The target is the cysteine desulfuration protein SufE from Gammaproteobacteria.

Target sequence: MTVIDQLVEDFELLSDWDERFNYIMELGEKLPAMPEAEKTEQTLVRGCTSKSWVRGWFTDGRFDFTADSEAIIGRGMLSLARNIYVGKTAREMLEIDLLDFANRTGLMAHLTPTRQKGLHALIMLLRRLASEQLAREEK

Starting nanobody, numbered sequentially along the chain: DVQLVESGGGLVQPGGSLRLSCAASESIVSEYTMAWYRQGPGEQRELVAVIFSDGKTNYADSVKGRFTISRDNAKNMVYLLMSNLRPEDTAVYYCNRLFYEPWGQGTQVTVSS

Modelled complex:
Amino acid sequence: MTVIDQLVEDFELLSDWDERFNYIMELGEKLPAMPEAEKTEQTLVRGCTSKSWVRGWFTDGRFDFTADSEAIIGRGMLSLARNIYVGKTAREMLEIDLLDFANRTGLMAHLTPTRQKGLHALIMLLRRLASEQLAREEK
Amino acid sequence: DVQLVESGGGLVQPGGSLRLSCAASESIVSEYTMAWYRQGPGEQRELVAVIFSDGKTNYADSVKGRFTISRDNAKNMVYLLMSNLRPEDTAVYYCNRLFYEPWGQGTQVTVSS
Repeated sequence: MTVIDQLVEDFELLSDWDERFNYIMELGEKLPAMPEAEKTEQTLVRGCTSKSWVRGWFTDGRFDFTADSEAIIGRGMLSLARNIYVGKTAREMLEIDLLDFANRTGLMAHLTPTRQKGLHALIMLLRRLASEQLAREEK
Repeated sequence: DVQLVESGGGLVQPGGSLRLSCAASESIVSEYTMAWYRQGPGEQRELVAVIFSDGKTNYADSVKGRFTISRDNAKNMVYLLMSNLRPEDTAVYYCNRLFYEPWGQGTQVTVSS
């Protein structure tokens, strides 16, 4: 059983969508503050209608990032992504597919098309950071 | 920074009961959705019970009707009352904020037939 399989099973224990969205909002409230100095054109996430920012880096091959979003669902997903990806290697991040999680749980399907595009952009940005790091590690 | 200490495990016969306790090092029990997980021999860790910040609870089908999660916000404690225990409930039990790391040491529950 993969990490994503386990996360899907755990998320589905939350029995209705009101509980699921309330929990996502709770996660968003716990997202660590992103320093205002880091909210720049360079950290702005392309493809998000609501402004969102991500600044990611690897230290000794282990991922960390700061992030924020003007959309509560975006903050919630970024907080979930922190709980899952911080401390992981680039390869481990690529093995943990948050898009698969969002699709299998029905989270993506419960969003408007605009919010789907934004959430997709956030997830794919994190995946790209891992891919670029893995490429750097291969020299 | 947040430390979670599970206790109350032990050896119990089938049909017996145990109450597990979870002490948090900080006042987090009222602010977070709290959960009990378990990991049986050679198995993946699984979520068994959840208590939301508003007090609502959810349970895995395998324990529904037998386990009760509760909390004491003033004492910063979470509990799992387990009744009608079965051998398949044998596991290390962990308490945590839902979907957070790191994990405590857990407490061993052994249901011996």

Nothing here is measured in an experiment: structures and binding effects alike are computational predictions.

Q: Phe99, in the binder's CDR3, rests against the target's Leu7, Asp10, Phe11, Tyr23 and Leu80. What does Phe99Leu do?

A: The swap is expected to reduce affinity, so the starting design remains the baseline. Leucine reaches only Asp10 and Tyr23, and binder Gln44 loses its hydrogen bond to the backbone of target Met1. The smaller side chain probably fills this largely hydrophobic patch less well.

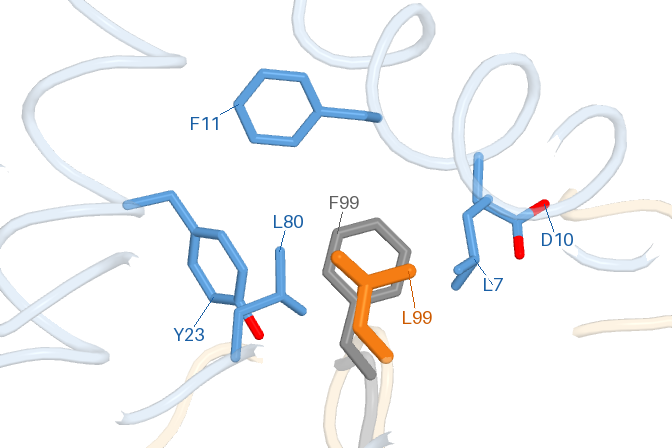
Phe99Leu, with the old side chain in gray, the new one in orange, and target Leu7, Asp10, Phe11, Tyr23 and Leu80 in blue. Dashes in these pictures mark polar contacts in a single prediction; the text follows the consensus of the predictions, so the two can differ.

Q: Ser53, in CDR2, only grazes target Glu26. How does Ser53Lys fare?

A: This mutant is predicted to bind better and becomes the baseline. Lysine lies along Glu26 and forms a salt bridge with target Glu29. A long, positive side chain seems to suit these acidic helix residues, which serine can hardly reach.

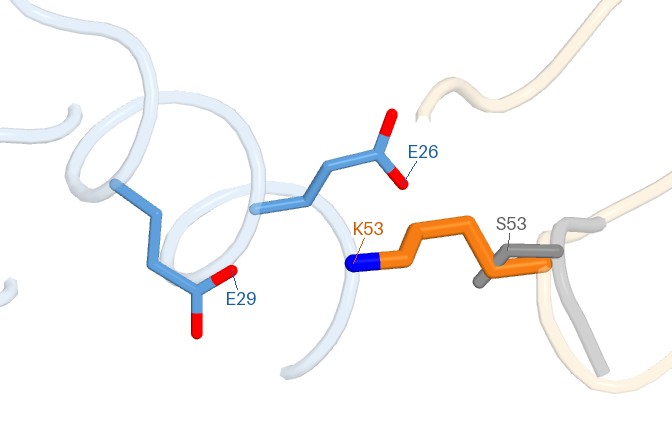
Ser53Lys beside target Glu26 and Glu29.

Q: Thr33, in CDR1, sits against target Tyr23 and hydrogen-bonds to target Glu26 through both backbone and side chain. What happens with Thr33Ile?

A: Predicted affinity is far lower, and threonine stays. The mutant cannot be placed reliably on the target, so its contacts are unknown. Isoleucine keeps threonine's branching but is larger and has no hydroxyl, which suggests that the side-chain hydrogen bond, the small size or both matter.

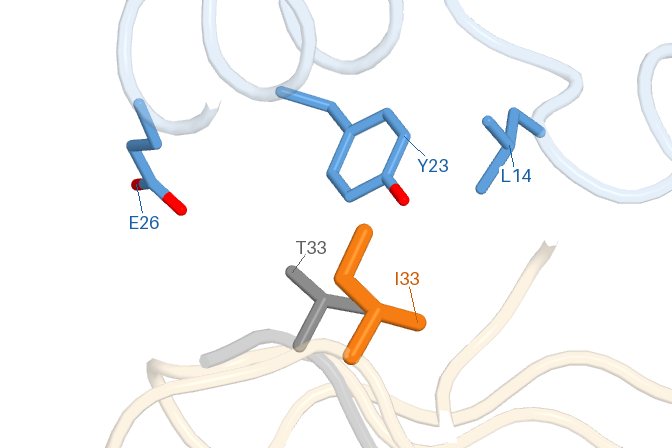
Thr33Ile with target Leu14, Tyr23 and Glu26.

Q: Leu98, in CDR3, touches target Leu14 and Tyr23, and its backbone hydrogen-bonds to that tyrosine. What should we expect of Leu98Arg?

A: It is predicted to be severely damaging and is dropped. No trustworthy model of the complex emerges. A plausible reason is that arginine brings extra length and a charge to a surface better matched by a compact, nonpolar group.

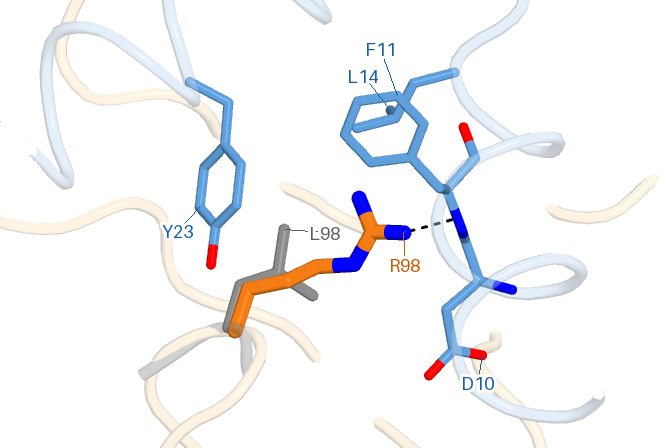
Leu98Arg with target Asp10, Phe11, Leu14 and Tyr23.

Q: Phe52, in CDR2, lies against target Leu14 and Glu19. How does Phe52Trp compare?

A: The mutant is predicted to bind far worse, so the baseline holds. Tryptophan keeps both partners and adds target Tyr23, while binder Lys56 gains a salt bridge with Glu19. However, binder Val50 and Leu98 both lose Leu14, and binder Phe99 loses target Leu80. The bulkier ring may make its own contacts at the expense of its neighbours' fit.

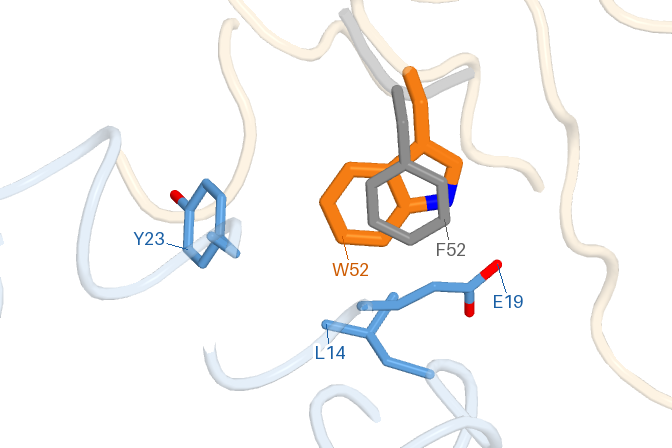
Phe52Trp near target Leu14, Glu19 and Tyr23.

Q: Tyr100, in CDR3, leans on target Leu27 and Asn83. What follows from Tyr100Thr?

A: The swap is predicted to be strongly deleterious, and tyrosine is retained. The binder's placement becomes too uncertain to read contacts from. Threonine is probably too short to cover the surface that the aromatic ring spans.

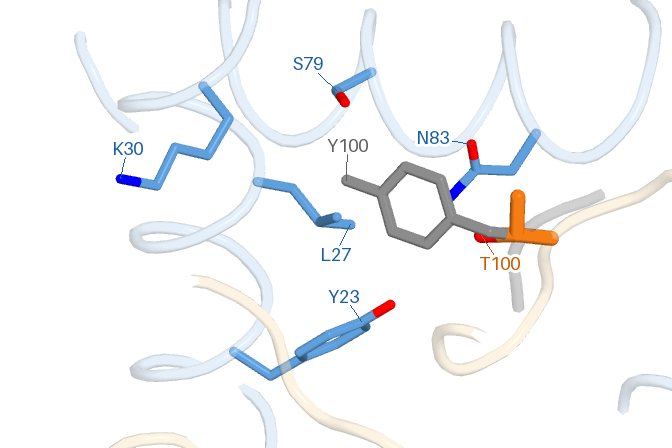
Tyr100Thr with target Tyr23, Leu27, Lys30, Ser79 and Asn83.

Q: Glu101, in CDR3, makes only glancing contact with target Asn83. What is the effect of Glu101Tyr?

A: It is predicted to be neutral and is not carried forward. Tyrosine merely brushes target Leu7, Asn83 and Ile84, and binder Val50 loses contact with target Leu14. This position appears too peripheral for either side chain to contribute much.

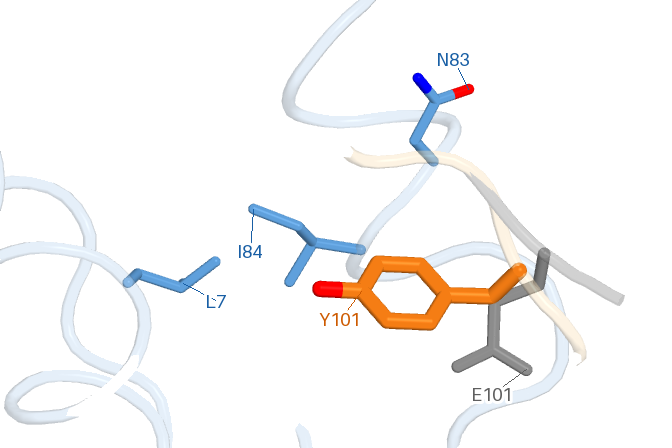
Glu101Tyr near target Leu7, Asn83 and Ile84.

Q: Binder Phe52 touches target Leu14 and Glu19. Binder Phe99 contacts target Leu7, Asp10, Phe11, Tyr23 and Leu80, and in this baseline its backbone hydrogen-bonds to target Asn83. What does Phe52Arg/Phe99Leu do?

A: Together the swaps are expected to enhance affinity, and both enter the baseline. Arg52 lies against Glu19 but leaves Leu14, as does binder Val50. Leu99 keeps Tyr23 and the backbone bond to Asn83. These reduced contacts do not explain the gain. Arginine's charge may suit Glu19, but neither swap is tested alone on this baseline, and Phe99Leu by itself lowers predicted affinity in the starting design, so the credit belongs to the pair.

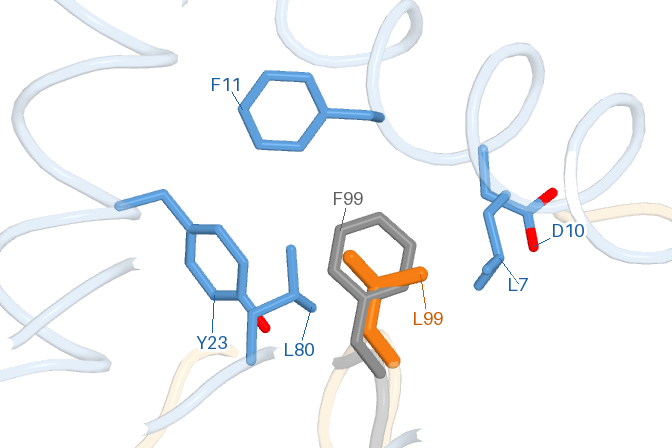
The Phe99Leu swap of the pair, with target Leu7, Asp10, Phe11, Tyr23 and Leu80.

Q: Asn58, in CDR2, touches target Leu13 and hydrogen-bonds to target Glu19. How does Asn58Lys fare?

A: It is expected to reduce affinity sharply, and asparagine stays. Lysine hydrogen-bonds to the backbone of Leu13, gives up Glu19, and the whole binder shifts. Binder Tyr37 now meets target Gln6 and Asp10, but binder Thr33 loses its hydrogen bonds to target Glu26, and binder Gln44 its bond to target Met1. The longer side chain probably cannot fit without disturbing distant anchors, even with an acidic residue nearby.

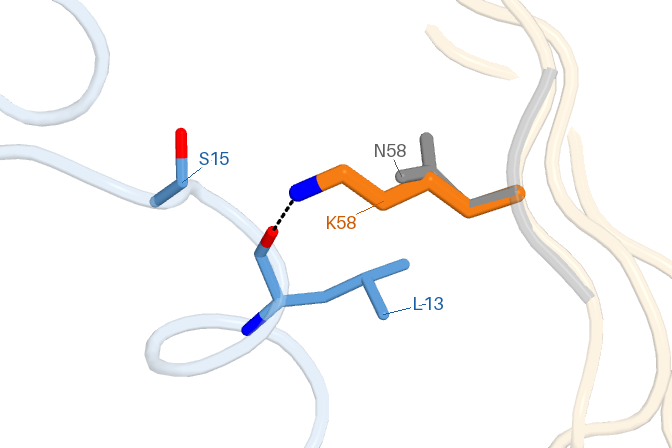
Asn58Lys with target Leu13 and Ser15, the old binder laid onto the new pose.

Q: Binder Lys53 runs along target Glu26 and forms a salt bridge with target Glu29. What comes of Lys53Arg?

A: Predicted affinity is higher, making this mutant the baseline. Arginine forms salt bridges with both Glu26 and Glu29, although it also approaches the positive Lys30 of the target. Elsewhere, binder Asn58 gains a hydrogen bond to the backbone of target Leu13, and binder Gln44 loses its packing against target Met1. The broad guanidinium group likely gains more from the paired glutamates than it pays in repulsion.

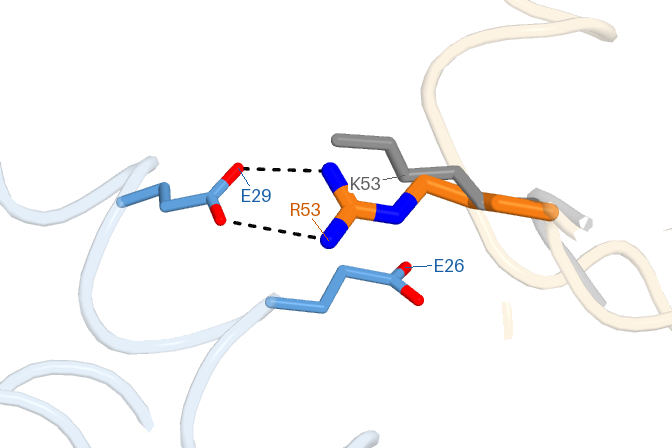
Lys53Arg beside target Glu26 and Glu29.

Q: Binder Leu99 touches target Tyr23, and its backbone hydrogen-bonds to target Asn83. What about Leu99Lys?

A: This swap is predicted to be highly damaging and is discarded. Lysine forms a salt bridge with target Asp10 but abandons both of leucine's interactions. Binder Thr33 also loses Tyr23, binder Tyr100 loses Asn83, and binder Gln44 no longer bonds to target Met1. An ion pair seems poor compensation for putting a charge into a mostly hydrophobic patch.

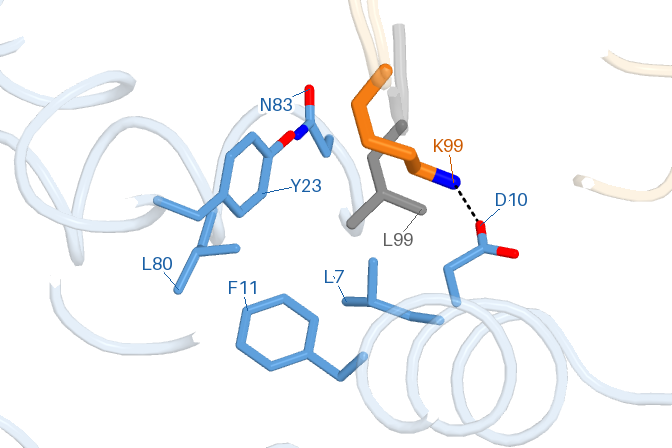
Leu99Lys among target Leu7, Asp10, Phe11, Tyr23, Leu80 and Asn83.

Q: In the current baseline, binder Arg52 rests against target Glu19 and forms a salt bridge with it. What does Arg52Leu do?

A: The swap is predicted to be advantageous and joins the baseline. Leucine gives up the salt bridge but still touches Glu19 and restores contact with target Leu14, while binder Leu99 gains target Leu80. A moderately sized nonpolar group may be worth more here than the charge, reaching Leu14 without the crowding suspected for tryptophan.

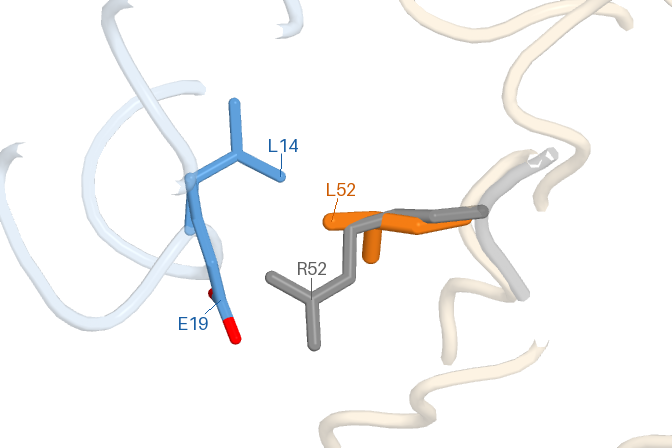
Arg52Leu with target Leu14 and Glu19.

Q: Tyr59, in CDR2, just skims target Leu13. How does Tyr59His compare?

A: Predicted affinity is essentially unchanged, so tyrosine remains. Histidine touches Leu13 just as lightly, and a new salt bridge between binder Lys56 and target Asp16 brings no evident benefit. Position 59 probably lies at the rim of the interface.

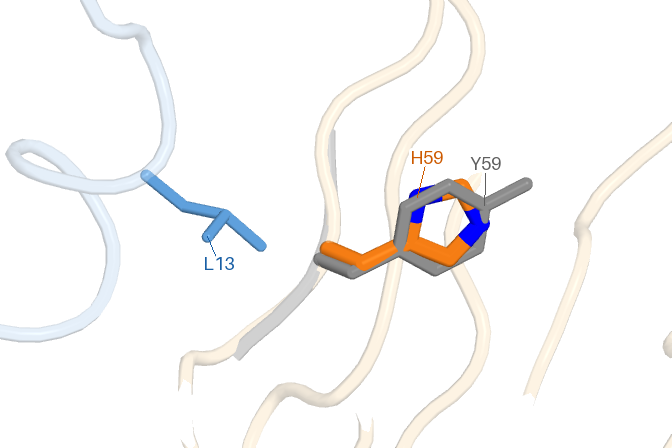
Tyr59His near target Leu13.

Q: Binder Leu98 still contacts target Leu14 and Tyr23, with a backbone hydrogen bond to the latter. What happens with Leu98Ile?

A: The mutant is predicted to bind worse, and leucine is kept. Isoleucine preserves the interactions with Tyr23 but loses Leu14, as does binder Leu52. Binder Leu99 trades target Tyr23 and Leu80 for Leu7. Since the isomers are similarly hydrophobic, shape is the likely cause: branching closer to the backbone seems to unsettle the surrounding cluster.

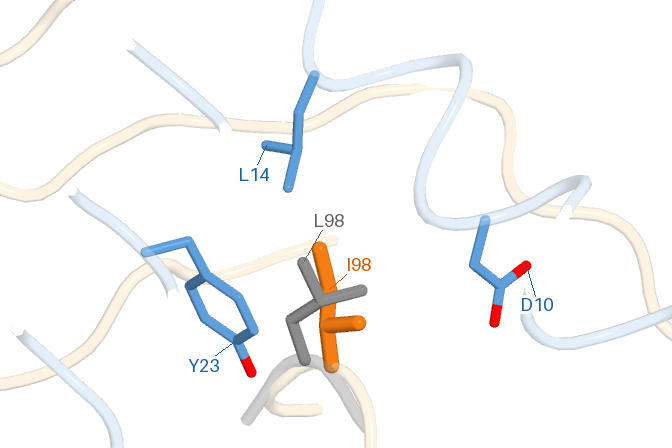
Leu98Ile with target Asp10, Leu14 and Tyr23.

Q: Val50, in CDR2, sits against target Leu13. What should we expect of Val50Leu?

A: It is predicted to be tolerated, without a gain, and the baseline keeps valine. Leucine reaches target Leu14 as well as Leu13, but binder Leu99 loses target Leu80. The added and lost contacts may roughly cancel.

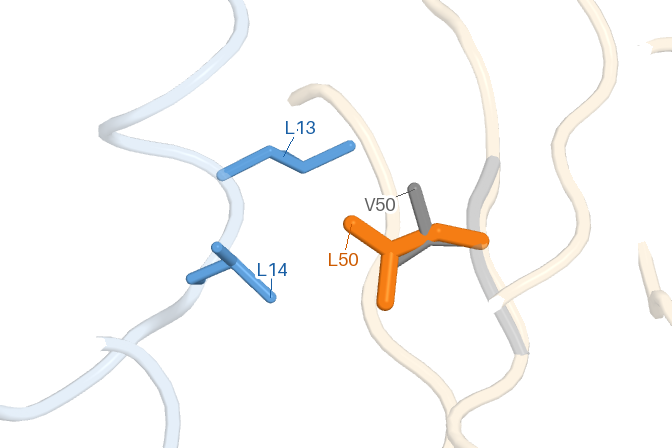
Val50Leu beside target Leu13 and Leu14.

Q: Asp54, in CDR2, has no lasting contact with the target. What is the effect of Asp54Asn?

A: The swap is predicted to be neutral and is not adopted. Asparagine does not engage the target either, which probably explains why removing the charge matters little. Binder Leu99 again loses target Leu80, with no apparent cost.

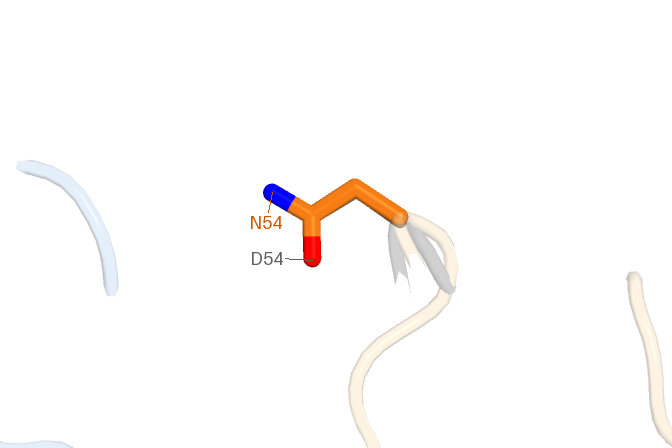
Asp54Asn, with no target residue close enough to be drawn.

The best design overall carries Phe52Leu/Ser53Arg/Phe99Leu. It is predicted to bind far better than the starting nanobody, and its interface is modelled with confidence.

Final sequence: DVQLVESGGGLVQPGGSLRLSCAASESIVSEYTMAWYRQGPGEQRELVAVILRDGKTNYADSVKGRFTISRDNAKNMVYLLMSNLRPEDTAVYYCNRLLYEPWGQGTQVTVSS

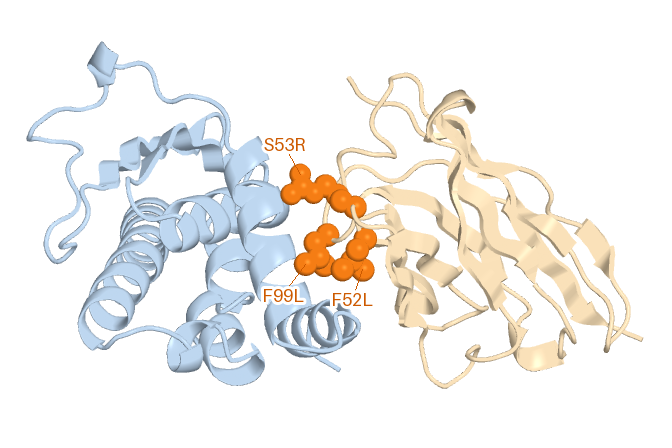
The whole final complex, with the target in pale blue, the binder in pale orange, and side chains that differ from the start as orange spheres.

The predictions favor a binder that covers the target's Leu14, Tyr23 and Leu80 with well-fitted nonpolar side chains. At binder position 98, leucine is preferred to isoleucine and strongly preferred to arginine. At 52, leucine outdoes arginine, while tryptophan appears too bulky. Position 99 should stay hydrophobic, although leucine is never shown to surpass phenylalanine on its own. Next to it, binder Tyr100 supplies a large ring against target Leu27 and Asn83.

Around this core, the predictions favor a long, positive side chain at binder position 53, with arginine the best of those tried, facing target Glu26 and Glu29. They also favor keeping the binder's short hydrogen-bonding residues, Thr33 for target Glu26 and Asn58 for target Glu19 and Leu13. The swaps tried at binder positions 50, 54, 59 and 101 make little predicted difference.

The changes to avoid in the binder are a positive charge at 98 or 99, lysine at 58, isoleucine at 33, tryptophan at 52 and a small residue such as threonine at 100. Against this target, a new contact is not expected to enhance affinity if making it pulls the established anchors away.